The target is a toxin-antitoxin system antitoxin component of the TIGR02293 family.

Target sequence: MNTASTEQNTSSLSKCMVELAQGRSCASIAIPVPKVQQELRKGINACEIDSLQHFIPIPLIIGALGLTERTVKLKVANQLKLNASQSDTLLHLVRTWCKLLSFFDGHCDLLLMWLDSEARALEQTQPRLLMQTAYGRNVLLKLIDEMRVCGIA

Starting minibinder sequence: GETPLERFRREVGRYRLIADYMGLELDLGRYAKLMARILRDGVPDVDAIVARLRREEPDLDLPLRKILAAIVKAAQETGLRDPDAVLAFLRSQ

Structure prediction before any mutation:
């Protein structure tokens, strides 16, 4: 069995996403834009979801991807890749999670409570539901940007 | 640069907005003395601060307890370690 091949199959984007999921380096992806684009077009290995679920609740991941937990397990077991659209969604979700966690100063349990609350600024919509779509994730990102400006001024 | 008090004011403002979006009433003045005492006692761990708040204020909702603990921790991390300054600021809110 070739152990070195297995370890070399972990992409730099995969390592970057694990850092982001922990709330680190949220401001930018250190990997060159063309390389990120290339990895997204090739597809992220579904096994990456196993790594990310240690930091991001699996319901958020599968909800954003439009998949079931069973389908994800099947893709992981068969070493399948996500398609380009799913890979882009996963990166967007992980980056959104990073920025939210950073805004909550790393207090993950408080972030989770907030995601399940009914936010007044969102017309009583749970932020958890907005995590399911790119539009919703961008609404949340704009909301925390506005909150940062308001709290500074 | 930014003074420790200016940093602490910014952090408190962030937690006030978080509480507001969660539909929670964050009455900092009510808890200011307790938070200053916890800072003075040098309780370093967020979980220990949460436990102390639970003992002293058993009716405090869990999300508010965690927010208040985060504010005490922010005072520690911003370098604002003068409990009287923390107390005066929190009472002014």
């Amino acid at each position: 069995m070739n152990t070195a091949s297995t370890e070399q199959n972990t992409s730099s984007l995969s390592k970057c996403m694990v850092e982001l999921a922990q709330g680190r380096s949220c401001a930018s992806i250190a990997i060159p834009v063309p390389k990120v684009q290339q990895e997204l077009r090739k597809g992220i290995n579904a096994c990456e979801i196993d790594s990310l679920q240690h930091f991001i609740p699996i319901p958020l991941i599968i909800g954003a991807l439009g998949l079931t937990e069973r389908t994800v397990k099947l893709k992981v077991a068969n070493q399948l890749k996500l398609n380009a659209s799913q890979s882009d969604t996963l990166l967007h979700l992980v980056r959104t999670w990073c920025k939210l966690l950073s805004f909550f100063d790393g207090h993950c349990d408080l972030l989770l409570m907030w995601l399940d609350s009914e936010a007044r600024a969102l017309e009583q919509t749970q932020p958890r539901l907005l995590m399911q779509t790119a539009y919703g994730r961008n609404v949340l990102l704009k909301l925390i940007d506005e909150m940062r400006v308001c709290g500074i001024a | 640069g930014e003074t420790p008090l200016e940093r602490f004011r910014r952090e408190v403002g962030r937690y006030r907005l978080i509480a507001d979006y969660m539909g929670l009433e964050l009455d900092l003045g009510r808890y200011a003395k307790l938070m200053a005492r916890i800072l003075r006692d040098g309780v370093p761990d967020v979980d220990a601060i949460v436990a102390r708040l639970r003992r002293e204020e058993p009716d405090l909702d869990l999300p508010l307890r965690k927010i208040l603990a985060a504010i005490v921790k922010a005072a520690q991390e911003t370098g604002l370690r003068d409990p009287d300054a923390v107390l005066a600021f929190l009472r002014s809110q």

Every structure and outcome here comes from computational prediction, and nothing was measured.

What does the combination of p.Arg14Leu, p.Tyr15Lys and p.Met22Tyr do in the binder's first helix?

Result: Predicted affinity falls, and no reliable binding arrangement emerges. In the starting binder, Arg14 hydrogen-bonds to the backbone of target Phe103, Tyr15 only grazes the target, and Met22 nestles among target Leu110, Met113, Trp114 and Ser117. Any of the replacements could be responsible, and the start remains the working design.

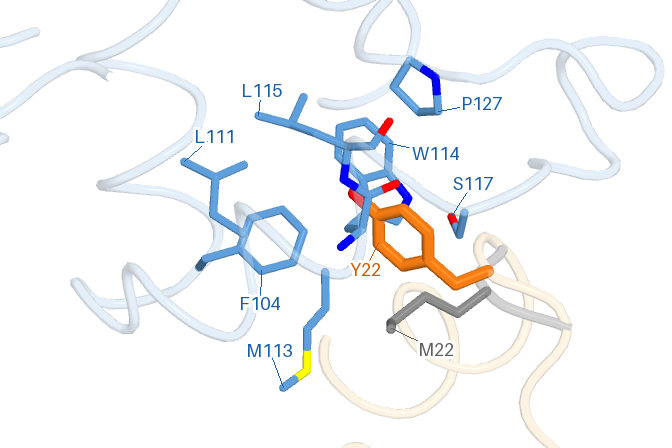
The p.Met22Tyr replacement is overlaid on the earlier pose, with the old side chain gray, the new one orange, and target residues including Met113 and Trp114 blue. These views use one predicted model apiece and draw its polar contacts as dashes; a bond that most other predictions lack is treated as absent in the text.

How does p.Tyr21Arg, also in helix 1, fare?

Result: It is predicted to destabilize the complex. Binder Tyr21 rests against target Ala121, Leu143 and Met147, while the arginine candidate cannot be placed with confidence. A charge probably suits this nonpolar patch poorly.

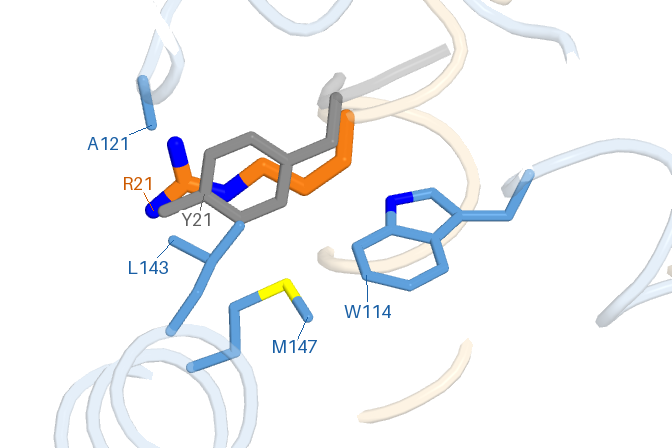
Binder p.Tyr21Arg is shown with target Trp114, Ala121, Leu143 and Met147.

What about p.Tyr15Ser in the same helix?

Result: The modelled interface deteriorates, leaving the binder's placement uncertain. Its Tyr15 only brushes target Phe104, Asp105, His107 and Leu110, so the ring may contribute more than those light contacts suggest.

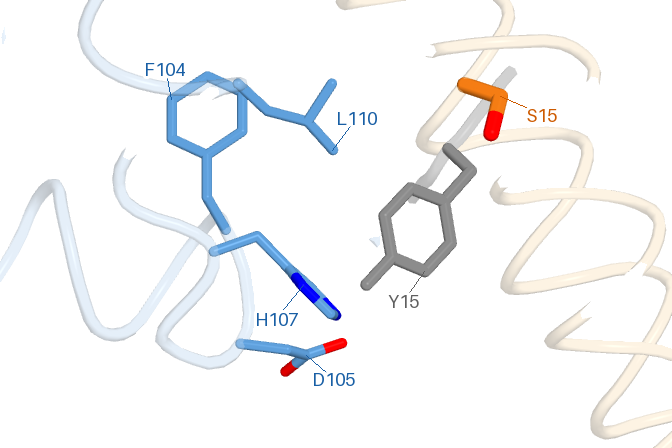
Binder p.Tyr15Ser appears beside target Phe104, Asp105, His107 and Leu110.

What happens when p.Glu77Arg reverses a charge in helix 4?

Result: Predicted affinity rises sharply, and this candidate becomes the working design. Binder Glu77 puts a negative charge near target Asp105, whereas arginine lies against that aspartate and forms a salt bridge. Turning repulsion into attraction likely explains the gain. Binder Tyr15 also gains a hydrogen bond to target Asp105, and binder Tyr21 a contact with target Ala119.

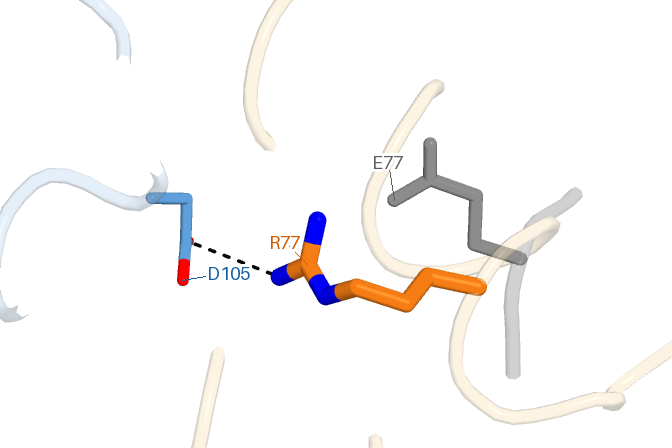
Binder p.Glu77Arg is drawn with target Asp105.

How does a nonpolar residue do there, with p.Arg77Ile?

Result: The modelled interface deteriorates badly. Isoleucine loses the salt bridge to target Asp105 and makes no lasting contact. This suggests that arginine supplies a real attraction beyond removing the glutamate, and it stays.

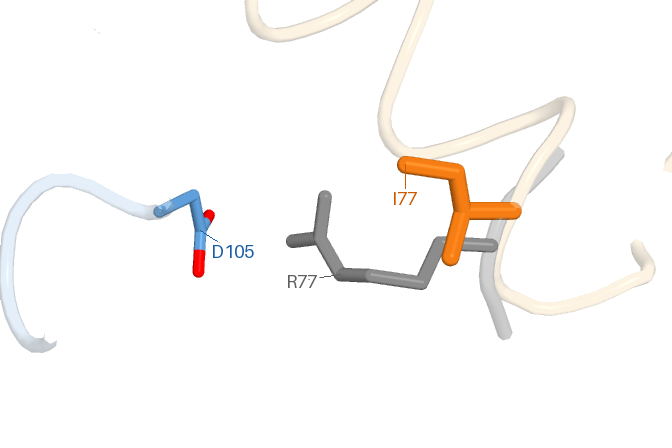
Target Asp105 is shown alongside binder p.Arg77Ile.

What does added bulk from p.Ala70Leu do in helix 4?

Result: It is predicted to destabilize the complex greatly. Both side chains touch target His107, which binder Lys66 now reaches too. However, binder Tyr15 loses its packing against target Leu110, as does binder Arg77 against target Asp105. The larger residue may prop the surfaces apart.

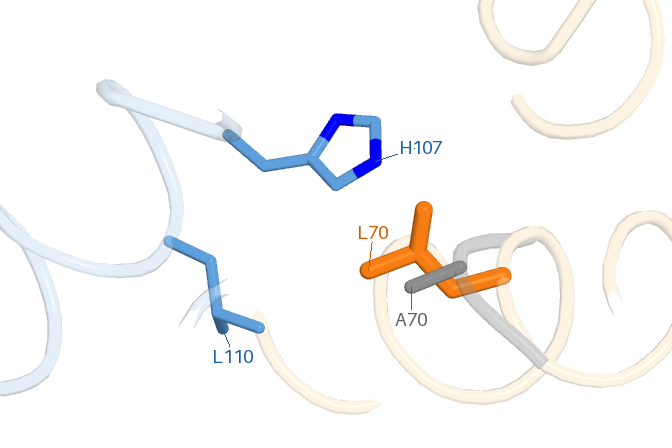
Binder p.Ala70Leu appears with target His107 and Leu110.

Does moving a side-chain branch, with p.Ile67Leu in helix 4, matter?

Result: Predicted affinity falls. Either isomer sits against target Leu110, so the contacts do not explain the difference.

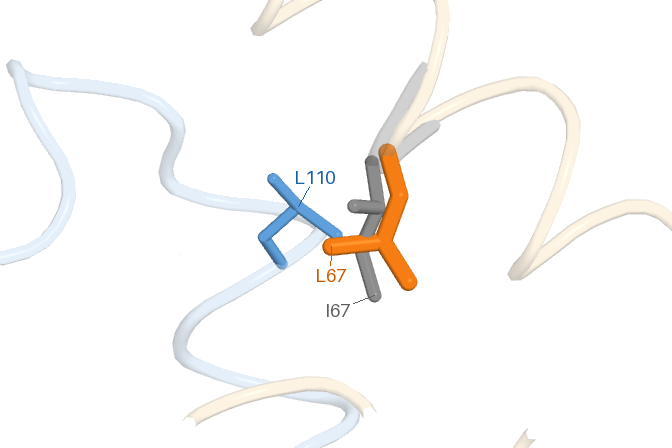
Binder p.Ile67Leu is drawn beside target Leu110.

What follows from p.Ile18Tyr in helix 1?

Result: Predicted affinity falls steeply, with no dependable pose. Binder Ile18 fits against the rings of target Phe103 and Phe104, where a longer, hydroxyl-tipped side chain is probably hard to accommodate.

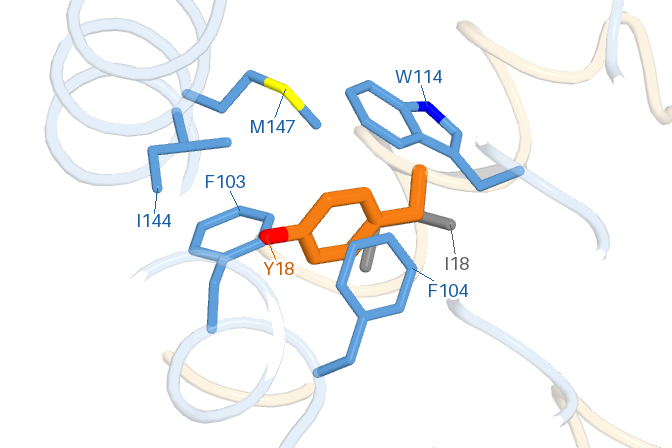
Binder p.Ile18Tyr is superimposed on the earlier pose, near target Phe103, Phe104 and Trp114.

How do p.Glu11Tyr and p.Arg14Asn in helix 1 combine with p.Leu62Ile in helix 4?

Result: The modelled interface deteriorates severely, and no convincing complex appears. In the working design, Glu11 sits near the like charge of target Asp105, Arg14 engages target Phe103 and now also bridges to Asp105, and Leu62 touches target Met113. Losing the arginine's interactions is a plausible cause, but this candidate cannot isolate it.

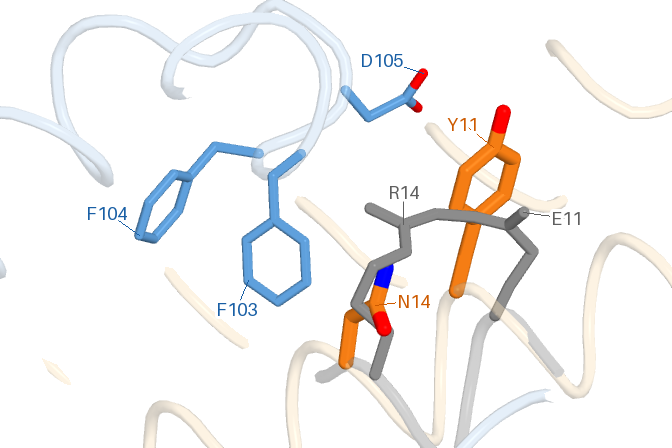
Binder p.Arg14Asn and p.Glu11Tyr are shown with target Phe103, Phe104 and Asp105.

What if helix 1 takes p.Arg10Val, p.Arg14Tyr and p.Leu17Tyr?

Result: Together they are predicted to destabilize the complex strongly, leaving its geometry unresolved. Beforehand, binder Arg10 meets target Ile152, binder Arg14 holds target Phe103 and Asp105, and binder Leu17 touches target Met147 and Cys150. Lost charge, added bulk or both could be at fault.

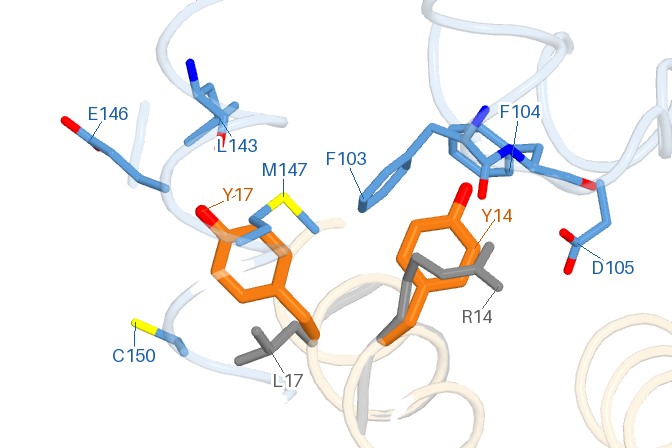
Binder p.Arg14Tyr and p.Leu17Tyr are overlaid on the earlier pose, with target Phe103, Asp105, Met147 and Cys150.

How does p.Pro63Phe play out in helix 4?

Result: Predicted affinity falls. Phenylalanine keeps proline's contact with target Met113 and adds target Leu110, which binder Lys66 also reaches. Meanwhile, binder Tyr15 and Met22 lose their respective contacts with those target residues, Leu110 and Met113. The ring seems to displace existing packing.

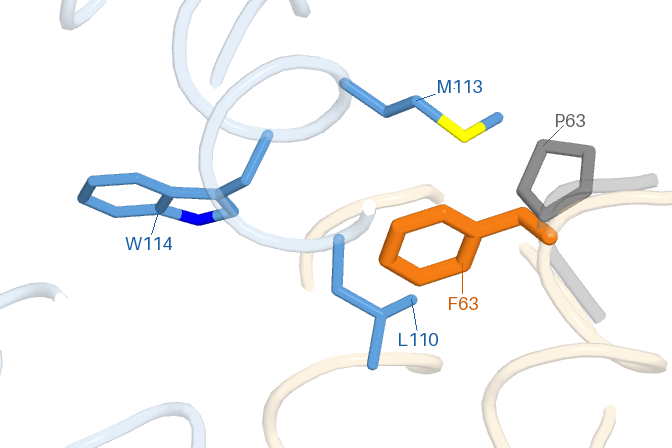
Binder p.Pro63Phe appears with target Leu110, Met113 and Trp114.

What comes of p.Arg16Ile and p.Leu17Ala in helix 1, plus p.Arg65Ala in helix 4?

Result: The modelled interface improves, and all three enter the working design. Binder positions 16 and 65 have no persistent target contact before or after. Ala17 keeps leucine's contact with target Met147 but gives up Cys150. Binder Ile18 now reaches Met147 too, while binder Arg10 leaves target Ile152. The smaller alanine may let helix 1 settle closer, though no single replacement can be credited.

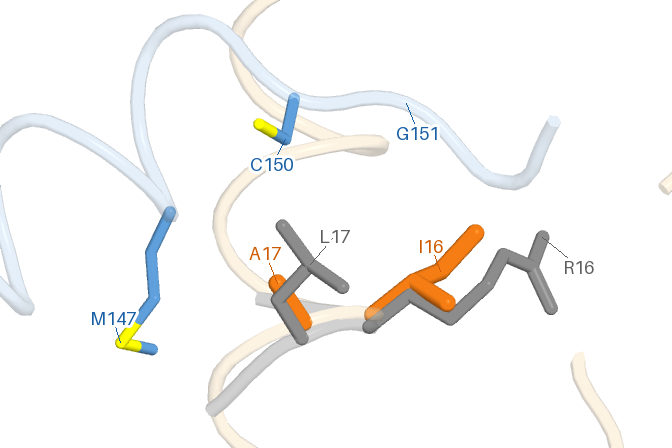
Binder p.Leu17Ala and p.Arg16Ile are drawn with target Met147, Cys150 and Gly151.

What does the isomer swap p.Ile18Leu do in helix 1?

Result: Predicted affinity falls sharply. Isoleucine touches target Phe103, Phe104 and Met147, whereas leucine touches Phe104 and Trp114. Binder Leu62 also loses target Met113, although binder Asp20 gains a salt bridge to target Arg120. Taken with the tyrosine candidate, this suggests that shape matters here as well as hydrophobicity.

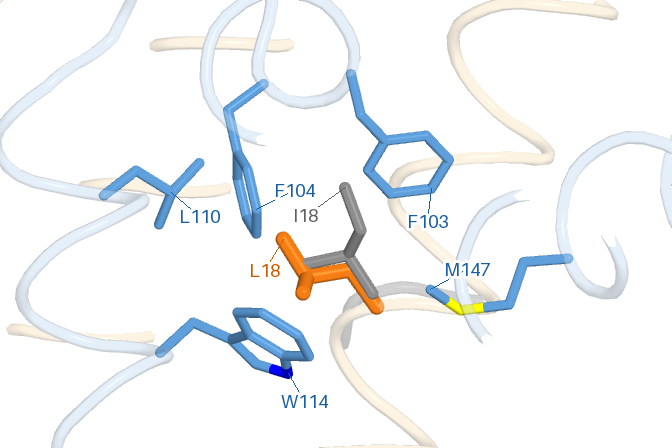
Binder p.Ile18Leu is shown among target Phe103, Phe104, Trp114 and Met147.

How does a flexible side chain from p.Tyr21Met fare in helix 1?

Result: The modelled interface deteriorates. In the working design, tyrosine lies against target Trp114, Ala119, Leu122, Pro127 and Leu143. Methionine keeps Trp114 and Leu143 and picks up target Phe103 and Met147, but the binder shifts. Its Tyr15 trades target Leu110 for new contacts with Asp105 and His107, and its Arg14 lets go of target Phe103. That rearrangement may outweigh the new packing.

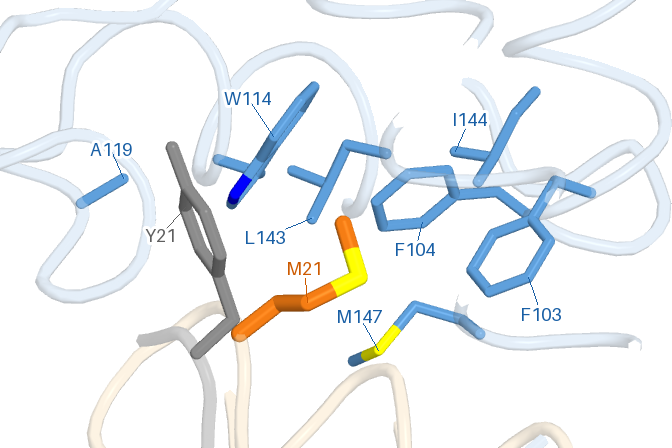
Binder p.Tyr21Met appears with target Phe103, Trp114, Leu143 and Met147.

What happens when p.Tyr15Phe removes a hydroxyl from helix 1?

Result: The replacement is predicted to destabilize the complex. Phenylalanine retains target Leu110 and leans on target Asp105 and His107, and binder Lys73 gains His107 too. The hydrogen bond to Asp105 is gone, however, and extra packing apparently cannot compensate.

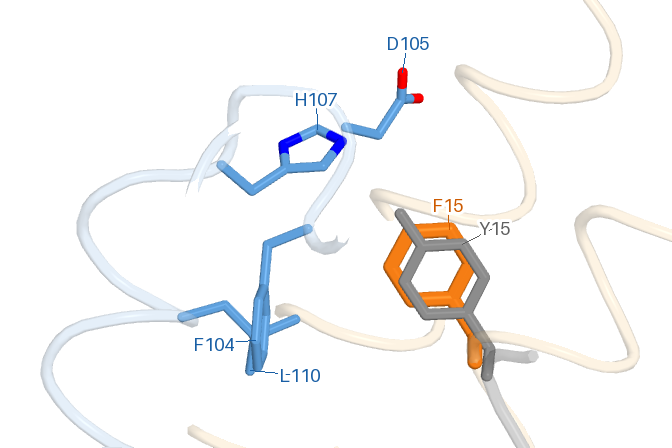
Binder p.Tyr15Phe is drawn beside target Phe104, Asp105, His107 and Leu110.

And a small polar residue in helix 1, through p.Tyr21Asn?

Result: Predicted affinity is essentially unchanged, so the working design keeps tyrosine. Asparagine gives up the ring's broad packing but hydrogen-bonds to target Trp114, touches target Met147, and forms a backbone-to-backbone hydrogen bond with target Arg120. Binder Asp20 adds a salt bridge to that arginine. These polar links seem to offset the loss.

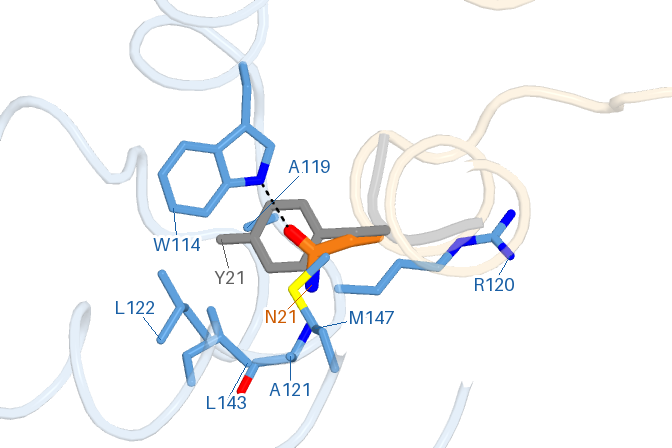
Binder p.Tyr21Asn is shown with target Trp114, Arg120 and Met147.

Does exchanging one positive residue for another, with p.Arg14Lys in helix 1, change anything?

Result: It is predicted to stabilize the complex and joins the working design. Like arginine, lysine rests on target Phe103, hydrogen-bonds to its backbone and forms a salt bridge with target Asp105. Binder Val46, in helix 3, and Lys73 gain contacts with target His107, so the shorter side chain may allow a closer fit nearby.

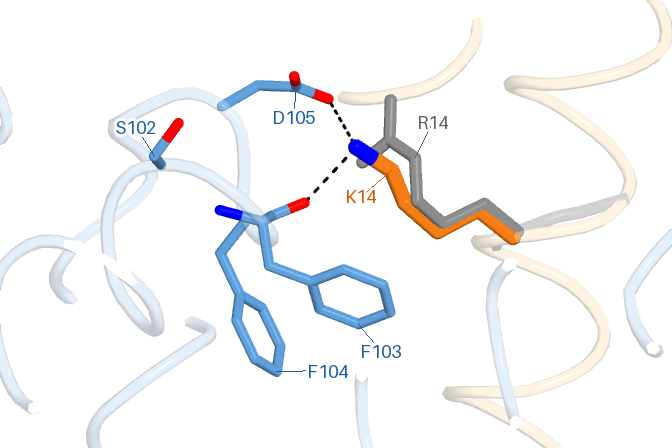
Binder p.Arg14Lys appears alongside target Ser102, Phe103, Phe104 and Asp105.

What is the effect of p.Tyr15Ala in helix 1?

Result: Predicted affinity falls a long way, and the binder has no well-defined position. Its Tyr15 hydrogen-bonds to target Asp105 and the backbone of Phe104 while resting on Leu110. Alanine has neither hydroxyl nor ring, and the serine and phenylalanine candidates suggest that both count.

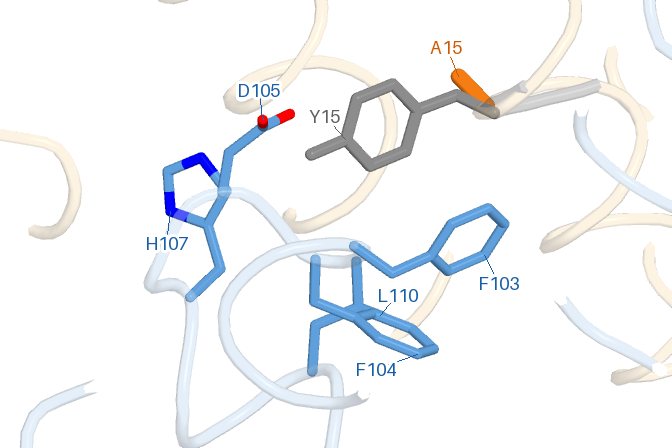
Binder p.Tyr15Ala is laid over the earlier pose, with target Phe104, Asp105 and Leu110.

The best design overall carries p.Arg14Lys, p.Arg16Ile, p.Leu17Ala, p.Arg65Ala and p.Glu77Arg. Its interface is confidently modelled, and its predicted affinity is far above that of the start.

Final sequence: GETPLERFRREVGKYIAIADYMGLELDLGRYAKLMARILRDGVPDVDAIVARLRREEPDLDLPLAKILAAIVKAAQRTGLRDPDAVLAFLRSQ

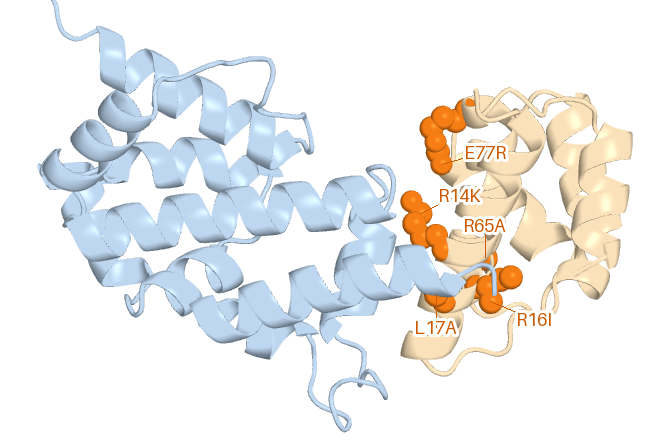
The whole final complex shows the target in pale blue and the binder in pale orange, with side chains that differ from the start as orange spheres.

Against this target, the predictions favor positive charge around its Asp105, supplied by binder Lys14 and Arg77, along with a tyrosine at binder position 15 for both hydrogen bonding and packing. They also favor closely fitted nonpolar residues: binder Ile18 against target Phe103, Phe104 and Met147, binder Ile67 against target Leu110, and compact binder Pro63 and Ala70 against target Met113 and His107, respectively. Binder Met22 covers target Met113 and Trp114, and alanine suffices at binder position 17, though neither position is tested alone. Binder position 21 accepts tyrosine's packing or asparagine's hydrogen bonds.

On the binder, the predictions argue against acidic or nonpolar residues at 77, extra bulk at 63 or 70, and arginine or methionine at 21. They also caution against swapping out Tyr15 or the isoleucines at 18 and 67, even for close chemical relatives.